# Reading a nanobody interface on a *Deinococcus* RNA-binding protein

## The surface under the binder

The target is an RNA-binding protein from an unclassified *Deinococcus*, and the sequence shown may be only one of its domains. The binder, a nanobody, covers a patch made of two helices and the loops beside them. No laboratory has tested any of this: the structures come from a prediction model, and each design is called better or worse by that model's confidence in the interface.

Target sequence: AAAAHGFHDPHHVKPGVGEATRVFLRRRPAHLILRGENHPDTLHLLTLARQSGVPVTTQADLPYLAVATIAGGAE

Starting binder sequence: QVQLVESGGGLVQAGGSLRLSCGASGTISSFNIIGWYRQASGKQRELVASIIFYDILLYADSVKGRFTISRDNAKNTVYLQMNSLKPEDTAVYYCKAQRFRGDPLYAYWGQGTQVTVSS

Co-folded model of the target and the binder:
Amino acid sequence: AAAAHGFHDPHHVKPGVGEATRVFLRRRPAHLILRGENHPDTLHLLTLARQSGVPVTTQADLPYLAVATIAGGAE
Amino acid sequence: QVQLVESGGGLVQAGGSLRLSCGASGTISSFNIIGWYRQASGKQRELVASIIFYDILLYADSVKGRFTISRDNAKNTVYLQMNSLKPEDTAVYYCKAQRFRGDPLYAYWGQGTQVTVSS
């Protein structure tokens, strides 16, 4: 899953709904990956991504409900 | 276990206002995300408004400027003030609370309250 979306560095990959949400609130993620576009537990992430222009990809076999990626380094 | 109960729904003419309340049996300040969702007949449930990490407010584009989410931790209650209502706001409105570590471990839904906006 990580390789399909260009995950090169664990510090740039933030798996889980909680961690993805924190990324949106601290900085703008580079990409949001969702297990399902209509999953009720990630609707706030979809809304945040669309409102901030963050690309969204749906991946049904994602082991987390959501993964956010960040560019350019760890915080 | 937390129970959420919505109230304040009803029939209102377009342009009118309603205030929804969501009372919780547990402490709402312990949740990472509390918000309102709605589902119109034949459509998927959508986010309306949410309070994230105590004080960050998120609104759907379709309700910005018309709806306001707030909470009163002492009354253990979350509110949705809905102004300038339109027929397309007609839906069952649900309160939802989430607490998570990584993926959601705990999410609770109310049973919903009907809002009907007549033209």

Binder residues are counted straight along the chain, not by an antibody numbering scheme.

On the target, one helix offers Val17, Gly18, Thr21, Arg22 and Leu25, and the other offers Leu43, His44, Thr47, Leu48 and Gln51. The loops add Asn38, Pro40, Asp41, Tyr64 and Leu65. Most of this is greasy or neutral, with Asp41 as a negative spot near one edge.

The starting binder meets the helices with CDR2: its Phe53 lies against target Thr21, Arg22 and Leu25, and its Leu58 against His44, Thr47 and Leu48. CDR3 supplies Phe100 over Val17 and Gly18, while its Lys96 forms a salt bridge with Asp41. Framework residues Tyr37, Leu47 and Trp109 fill in around Leu43, His44 and Pro40. This design is the first incumbent, the one each new design must beat.

## CDR2 and CDR3 across the two helices

The first design combines Y59N, K96Y and D103H. Its affinity for the target is estimated to be far lower than the incumbent's, so the start stays in place. In the start, the backbone of Tyr59 hydrogen-bonds to target Gln51, Lys96 pairs with Asp41 and also bonds to the backbone of Pro40, and Asp103 reaches Tyr64 and Leu65. The model finds no reliable pose for the variant, so its new contacts can't be read. Losing the positive charge opposite Asp41 probably hurts, but three replacements came together.

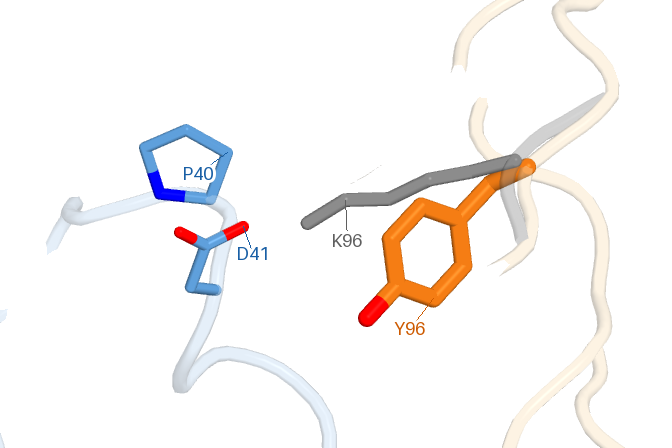
K96Y beside target Pro40 and Asp41, laid onto the earlier pose, with the old side chain gray, the new one orange and the target blue. Dashes in these pictures mark polar contacts in a single prediction; the text goes by what most predictions agree on, which may be fewer bonds.

The next design carries F53I, G102W and D103F. The model's scoring places it far below the incumbent, which is unchanged. Phe53 in CDR2 covers Thr21, Arg22 and Leu25 on the target; Gly102, in CDR3, has no lasting contact. Again the predicted pose is too uncertain to interpret. Isoleucine is greasy but lacks the flat ring of phenylalanine, which may cost some cover, though either CDR3 replacement could be to blame.

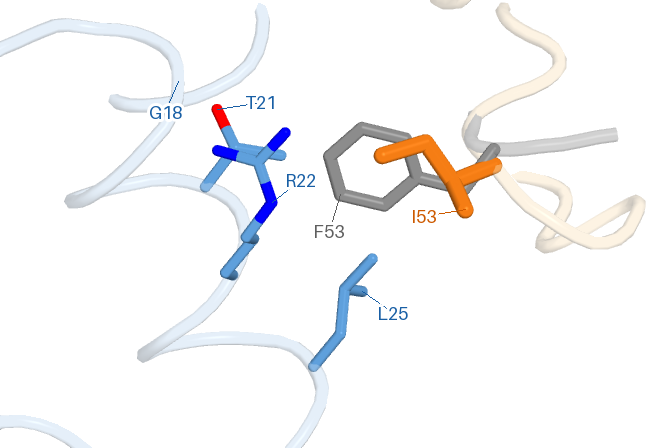
F53I over target Gly18, Thr21, Arg22 and Leu25, laid onto the earlier pose.

Then come L58H and G102L. The pair is predicted to make the binder hold the target much worse, and the start remains the incumbent. Leu58 sits in CDR2 against His44, Thr47 and Leu48. Histidine is more polar than leucine and probably suits that largely greasy contact less well, but without a trustworthy pose this stays a guess, and G102L is not separated from it.

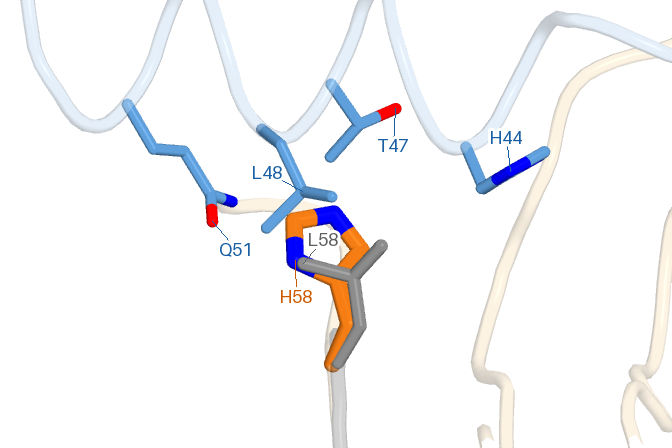
L58H near target His44, Thr47, Leu48 and Gln51, laid onto the earlier pose.

The following design pairs F100Y with G102K. Its affinity is estimated to be far lower than the incumbent's, so it is set aside. This time the pose can be read. Phe100 touches Val17 and Gly18, whereas Tyr100 keeps only Gly18; Lys102, like the glycine before it, finds no stable partner. Nearby, binder Leu47 trades Leu43 for Thr47. Less cover on Val17 may contribute, but so small a change in contacts hardly accounts for so large a drop.

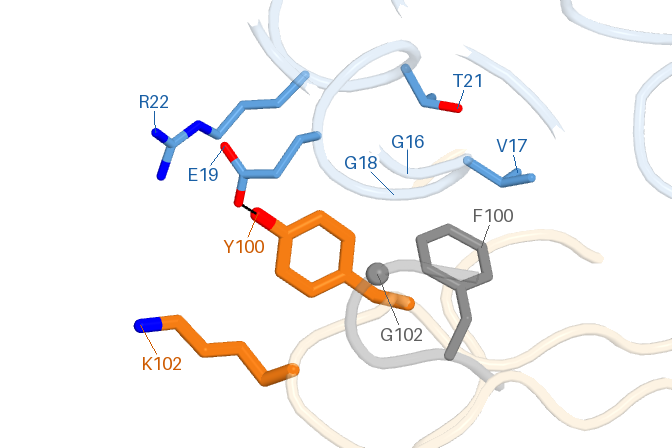
F100Y and G102K near target Val17, Gly18 and Thr21, with Gly16, Glu19 and Arg22 also drawn.

## Around Leu25 and Asp41

Next are Y54G in CDR2 and D103T in CDR3. Scoring places this design above the incumbent, a predicted gain, and it becomes the new incumbent. The contacts don't say why. Tyr54 has no steady partner on the target, and neither does Gly54. Asp103 gives up its contacts with Tyr64 and Leu65, including a hydrogen bond to the backbone of Leu65, and Thr103 puts nothing lasting in their place. The useful lesson is that a visible hydrogen bond is not always worth keeping.

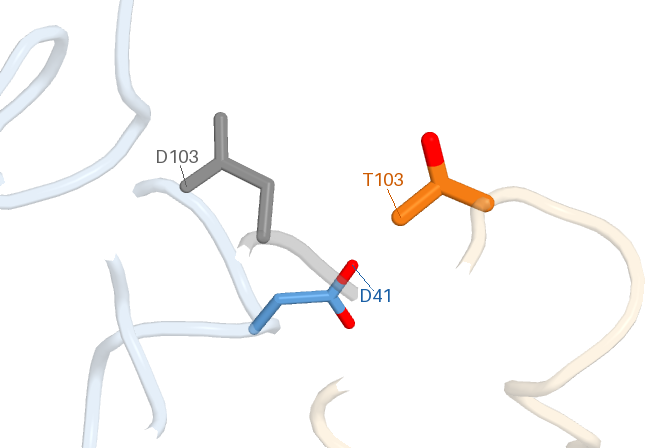
D103T near target Asp41, with the old binder laid onto the new pose.

On that background, I56N and A107S are made together. The resulting binder is predicted to bind the target better, and it takes over as the incumbent. Asn56 still rests on Leu25, as Ile56 did. At the other end, Ala107 makes only marginal contact with Asp41, while Ser107 hydrogen-bonds to it. A small polar side chain plausibly suits that charged residue better than alanine does, though the two replacements are not tested apart. Binder Ile52 also gains contact with His44, while Phe100 loses Thr21.

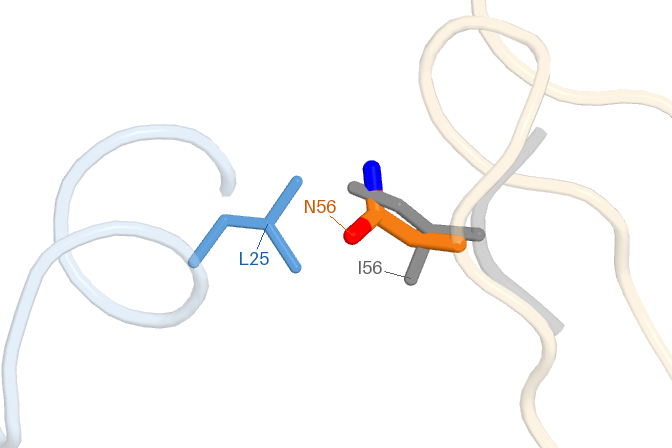
I56N against target Leu25.

L58F and F100Y follow. This design's affinity is estimated to be far below the incumbent's, so nothing is carried forward. Both positions face the helices: Leu58 meets His44, Thr47 and Leu48, and Phe100 meets Val17 and Gly18. Phenylalanine is as greasy as leucine but larger, and may not fit the same space. The pose is too uncertain to confirm that or to divide the blame.

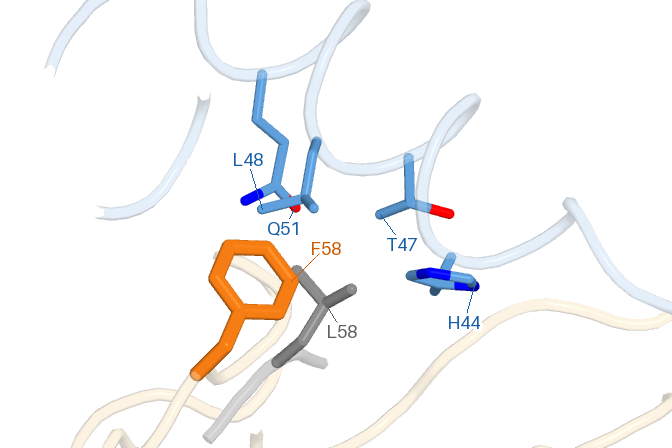
L58F near target His44, Thr47, Leu48 and Gln51.

The next design changes two CDR2 residues, I52G and N56T. Scoring puts it far below the incumbent, which stands. Ile52 lies on target His44 and Asn56 on Leu25. Glycine has no side chain to cover His44, a likely loss, but the model offers no dependable pose, and N56T may share the responsibility.

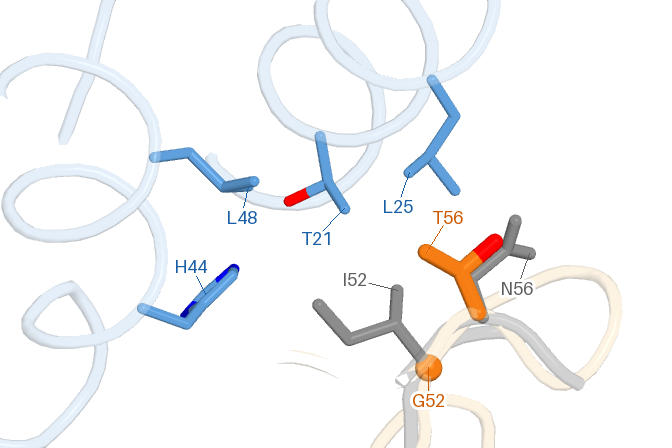
I52G and N56T near target Thr21, Leu25, His44 and Leu48, laid onto the earlier pose.

## From Asp41 through His44 to Gln51

Here Y59I is joined by Q98Y. The design is predicted to bind the target much worse, so the incumbent is kept. Ile59 retains the hydrogen bond to Gln51, as it can, because that bond comes from the binder's backbone. Gln98 in CDR3 bonds to the backbone of Asp41; Tyr98 bonds to the backbones of Pro40 and Asp41 and also lies against Asp41 and His44. Meanwhile, Ile52 loses His44 and Lys96 loses its bond to Pro40. Tyr98 may crowd these neighbors, yet the contacts alone don't explain so large a fall.

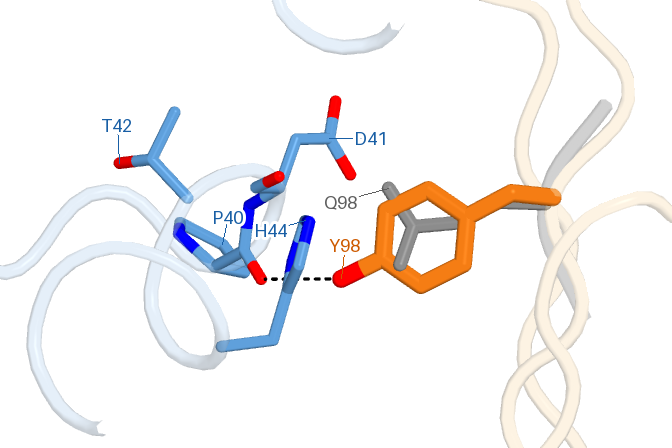
Q98Y near target Pro40, Asp41, Thr42 and His44.

Q98Y returns, now with I52Y. The affinity of this design is estimated to be far lower than the incumbent's, and it is dropped. The whole binder shifts on the target, and neither new tyrosine settles into a lasting contact, so Ile52's hold on His44 and Gln98's bond to the Asp41 backbone both vanish. Added bulk at two neighboring sites may force the move, but which tyrosine matters more is unknown.

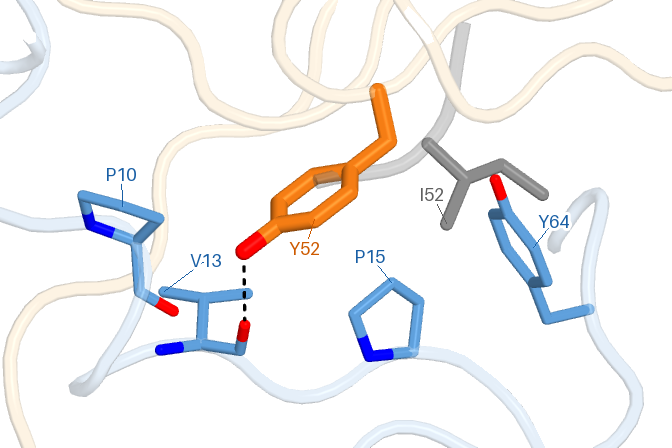
I52Y with target Pro10, Val13, Pro15 and Tyr64, the old binder laid onto the new pose.

Three CDR2 replacements come next: I52L, L58K and Y59W. The model's scoring sets the design far below the incumbent, which doesn't change. In the incumbent these residues meet His44, then His44 with Thr47 and Leu48, then Gln51. L58K puts a positive charge where a greasy side chain was, a probable handicap on this part of the helix. No reliable pose emerges, so the shares of I52L and Y59W remain open.

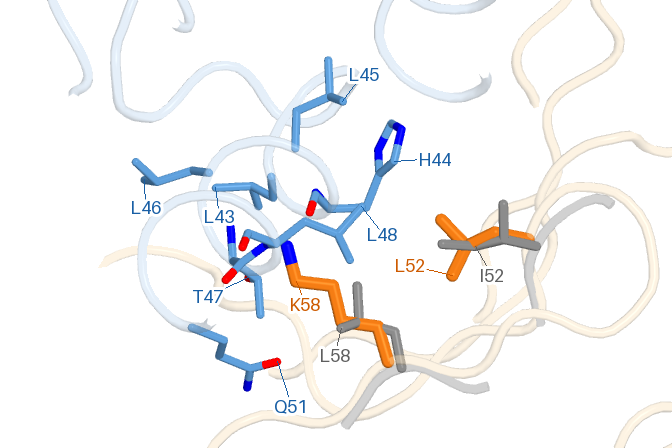
I52L and L58K along the target helix from Leu43 to Leu48, with Gln51.

## The tip of CDR3 and its flanks

The next design replaces three CDR3 residues: R101E, P104G and L105T. It is predicted to bind the target better and becomes the incumbent. Positions 101 and 104 have no steady target contact before or after. Leu105 touches Asp41; Thr105 touches both Asp41 and Val17. A small side chain with both polar and greasy character plausibly suits that mixed pair, but the gain belongs to the three together. Phe100 also regains Thr21, and Leu47 returns to Leu43.

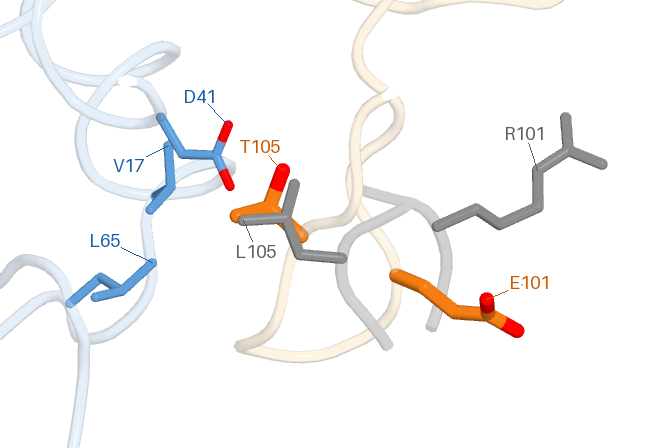
L105T and R101E near target Val17, Asp41 and Leu65.

F100W and T105R are tried on this background. The design's affinity is estimated to be far lower than the incumbent's, so neither replacement is kept. Phe100 had covered Val17, Gly18 and Thr21, and Thr105 had touched Val17 and Asp41. The binder now shifts, and both new residues lose steady contact, as does Thr103 with Tyr64. The larger side chains may not fit the original arrangement. Arginine's charge might have been expected to favor Asp41, but in the predicted pose it finds no stable place there.

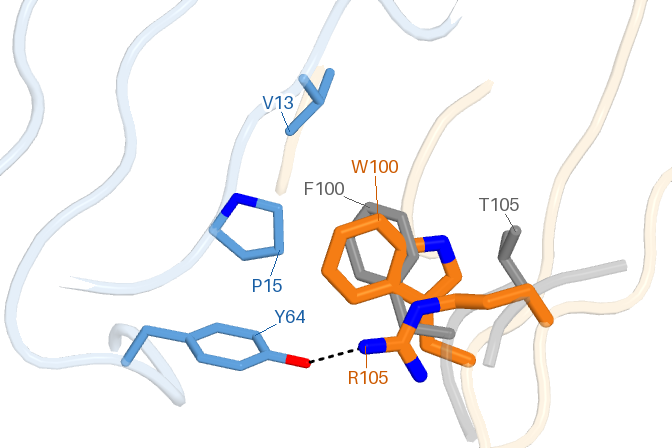
F100W and T105R with target Val13, Pro15 and Tyr64, the old binder laid onto the new pose.

Next come F100L, T103I and S107D. Scoring places this design below the incumbent, which remains. Leu100 keeps Val17 and Gly18 but loses Thr21, while Ile103 holds Tyr64 and adds Gly16. Asp107 loses serine's hydrogen bond to target Asp41 and leaves two negative charges close together. That repulsion is a likely cost, although F100L may contribute as well.

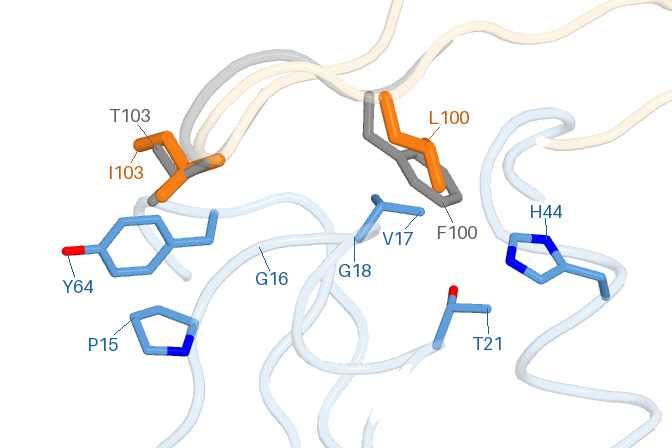
F100L and T103I near target Val17, Gly18, Thr21 and Tyr64, with Pro15, Gly16 and His44 also drawn.

## Both ends of the binding surface

F53L, K96R and F100L are combined next. The design is predicted to bind the target worse, so the incumbent holds. Leu53 still touches Thr21, Arg22 and Leu25, and Arg96 keeps both the salt bridge with Asp41 and the bond to the Pro40 backbone. Leu100 again loses Thr21, and Thr105 loses Val17. Two aromatic rings giving way to smaller side chains may thin the cover, but the contacts do not single out a culprit.

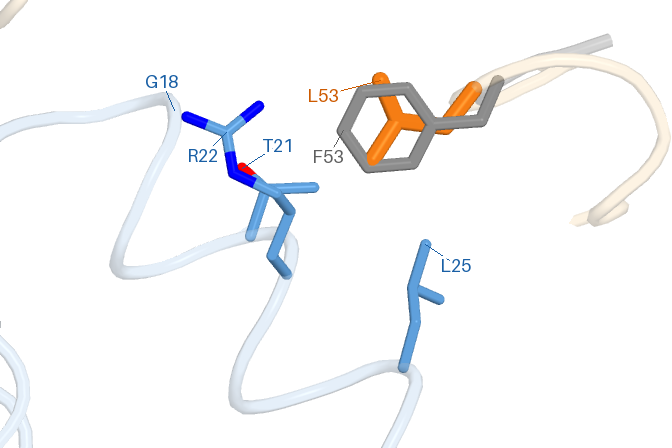
F53L over target Gly18, Thr21, Arg22 and Leu25.

L58Y and S107N form the next design. Its affinity is estimated to be far below the incumbent's, and the incumbent is retained. Leu58 meets His44, Thr47 and Leu48, and Ser107 bonds to Asp41. Tyrosine is bulkier and more polar than leucine, which may suit the first site poorly. With no dependable pose, the effect of S107N can't be judged separately.

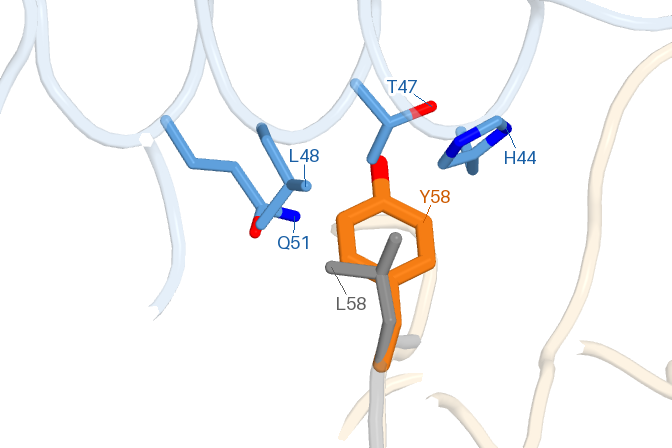
L58Y near target His44, Thr47, Leu48 and Gln51, laid onto the earlier pose.

Then I33Y, N56H and F100T are made together. Scoring places the design about level with the incumbent, so there is no reason to replace it. Ile33 in CDR1 touches His44; Tyr33 also lies against Thr21 and hydrogen-bonds to it. His56 stays on Leu25, while Thr100 keeps Val17 and Gly18 but not Thr21. The contacts gained by Tyr33 may offset those lost at position 100.

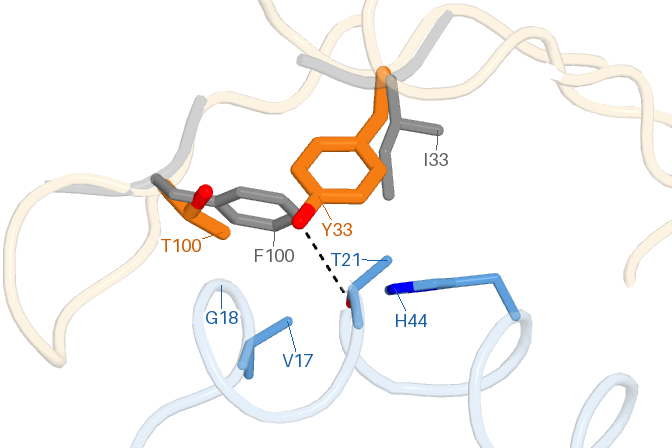
F100T and I33Y near target Val17, Gly18, Thr21 and His44.

The next pair is Y59V and T105P. It is predicted to make the binder hold the target worse, and the incumbent stays. Val59 preserves the backbone bond to Gln51, but Pro105 loses both Val17 and Asp41. Contacts also disappear from Leu47 to Leu43, from Ile52 to His44 and from Thr103 to Tyr64. The loss around Thr105 is a plausible cause, though Y59V is not excluded.

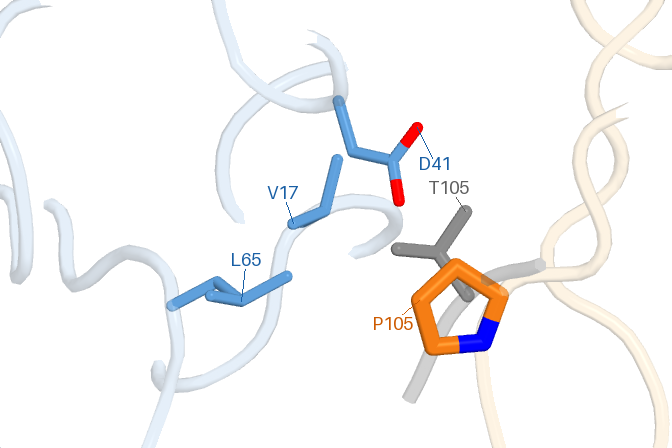
T105P near target Val17, Asp41 and Leu65.

K96N and F100M are then combined. The design's affinity is estimated to be close to the incumbent's, so the incumbent is kept. Asn96 has only a fleeting touch on Asp41, without the salt bridge or the Pro40 bond, and Met100 keeps Val17 and Gly18 but not Thr21. Trp109 gains a hydrogen bond to Asp41 and Thr103 reaches Pro15, which may compensate. The salt bridge, striking as it looks, may therefore be replaceable.

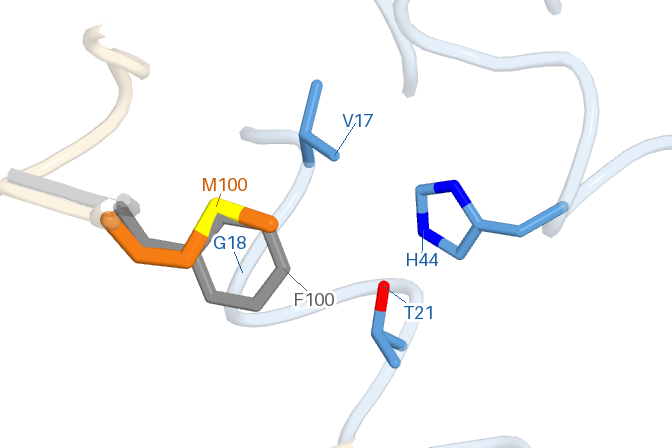
F100M near target Val17, Gly18, Thr21 and His44.

## The best design and what this target wants

The best design is the one that added R101E, P104G and L105T to the earlier Y54G, D103T, I56N and A107S. It is predicted to be far better than the start.

Final binder sequence: QVQLVESGGGLVQAGGSLRLSCGASGTISSFNIIGWYRQASGKQRELVASIIFGDNLLYADSVKGRFTISRDNAKNTVYLQMNSLKPEDTAVYYCKAQRFEGTGTYSYWGQGTQVTVSS

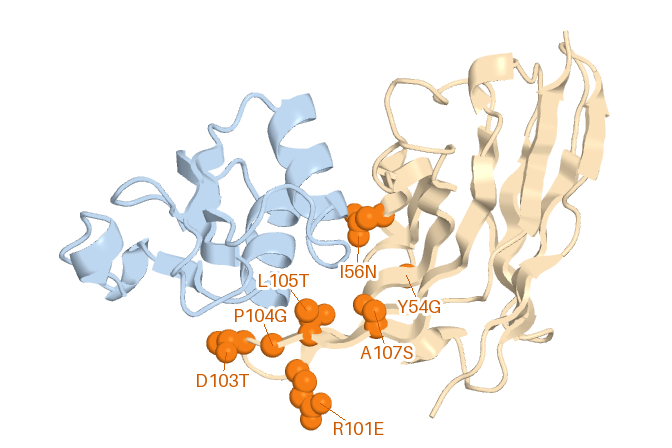
The whole final complex, with the target pale blue, the binder pale orange and the side chains that differ from the start shown as orange spheres.

The predictions favor a greasy CDR2 face on the helices. Leu58 should stay: histidine, phenylalanine, lysine and tyrosine all appear in designs that fall far behind. Ile52 and Phe53 also look worth keeping, though every test of them included other replacements. Position 56 accepts asparagine, and perhaps histidine, over Leu25.

At position 100, phenylalanine has the best support over Val17, Gly18 and Thr21. Tyrosine and tryptophan accompany large losses and leucine plain ones, while threonine and methionine appear in designs that roughly hold level. Near Asp41, small polar residues at 105 and 107 are favored, and an added negative charge is best avoided. Lys96 makes sense there but may not be essential, and Gln98 is safer than tyrosine. Threonine at 103 does well without the hydrogen bond that aspartate made, and bulk or charge at Gly102 has no support. Since nearly every lesson comes from combined replacements, testing them singly is the natural next step.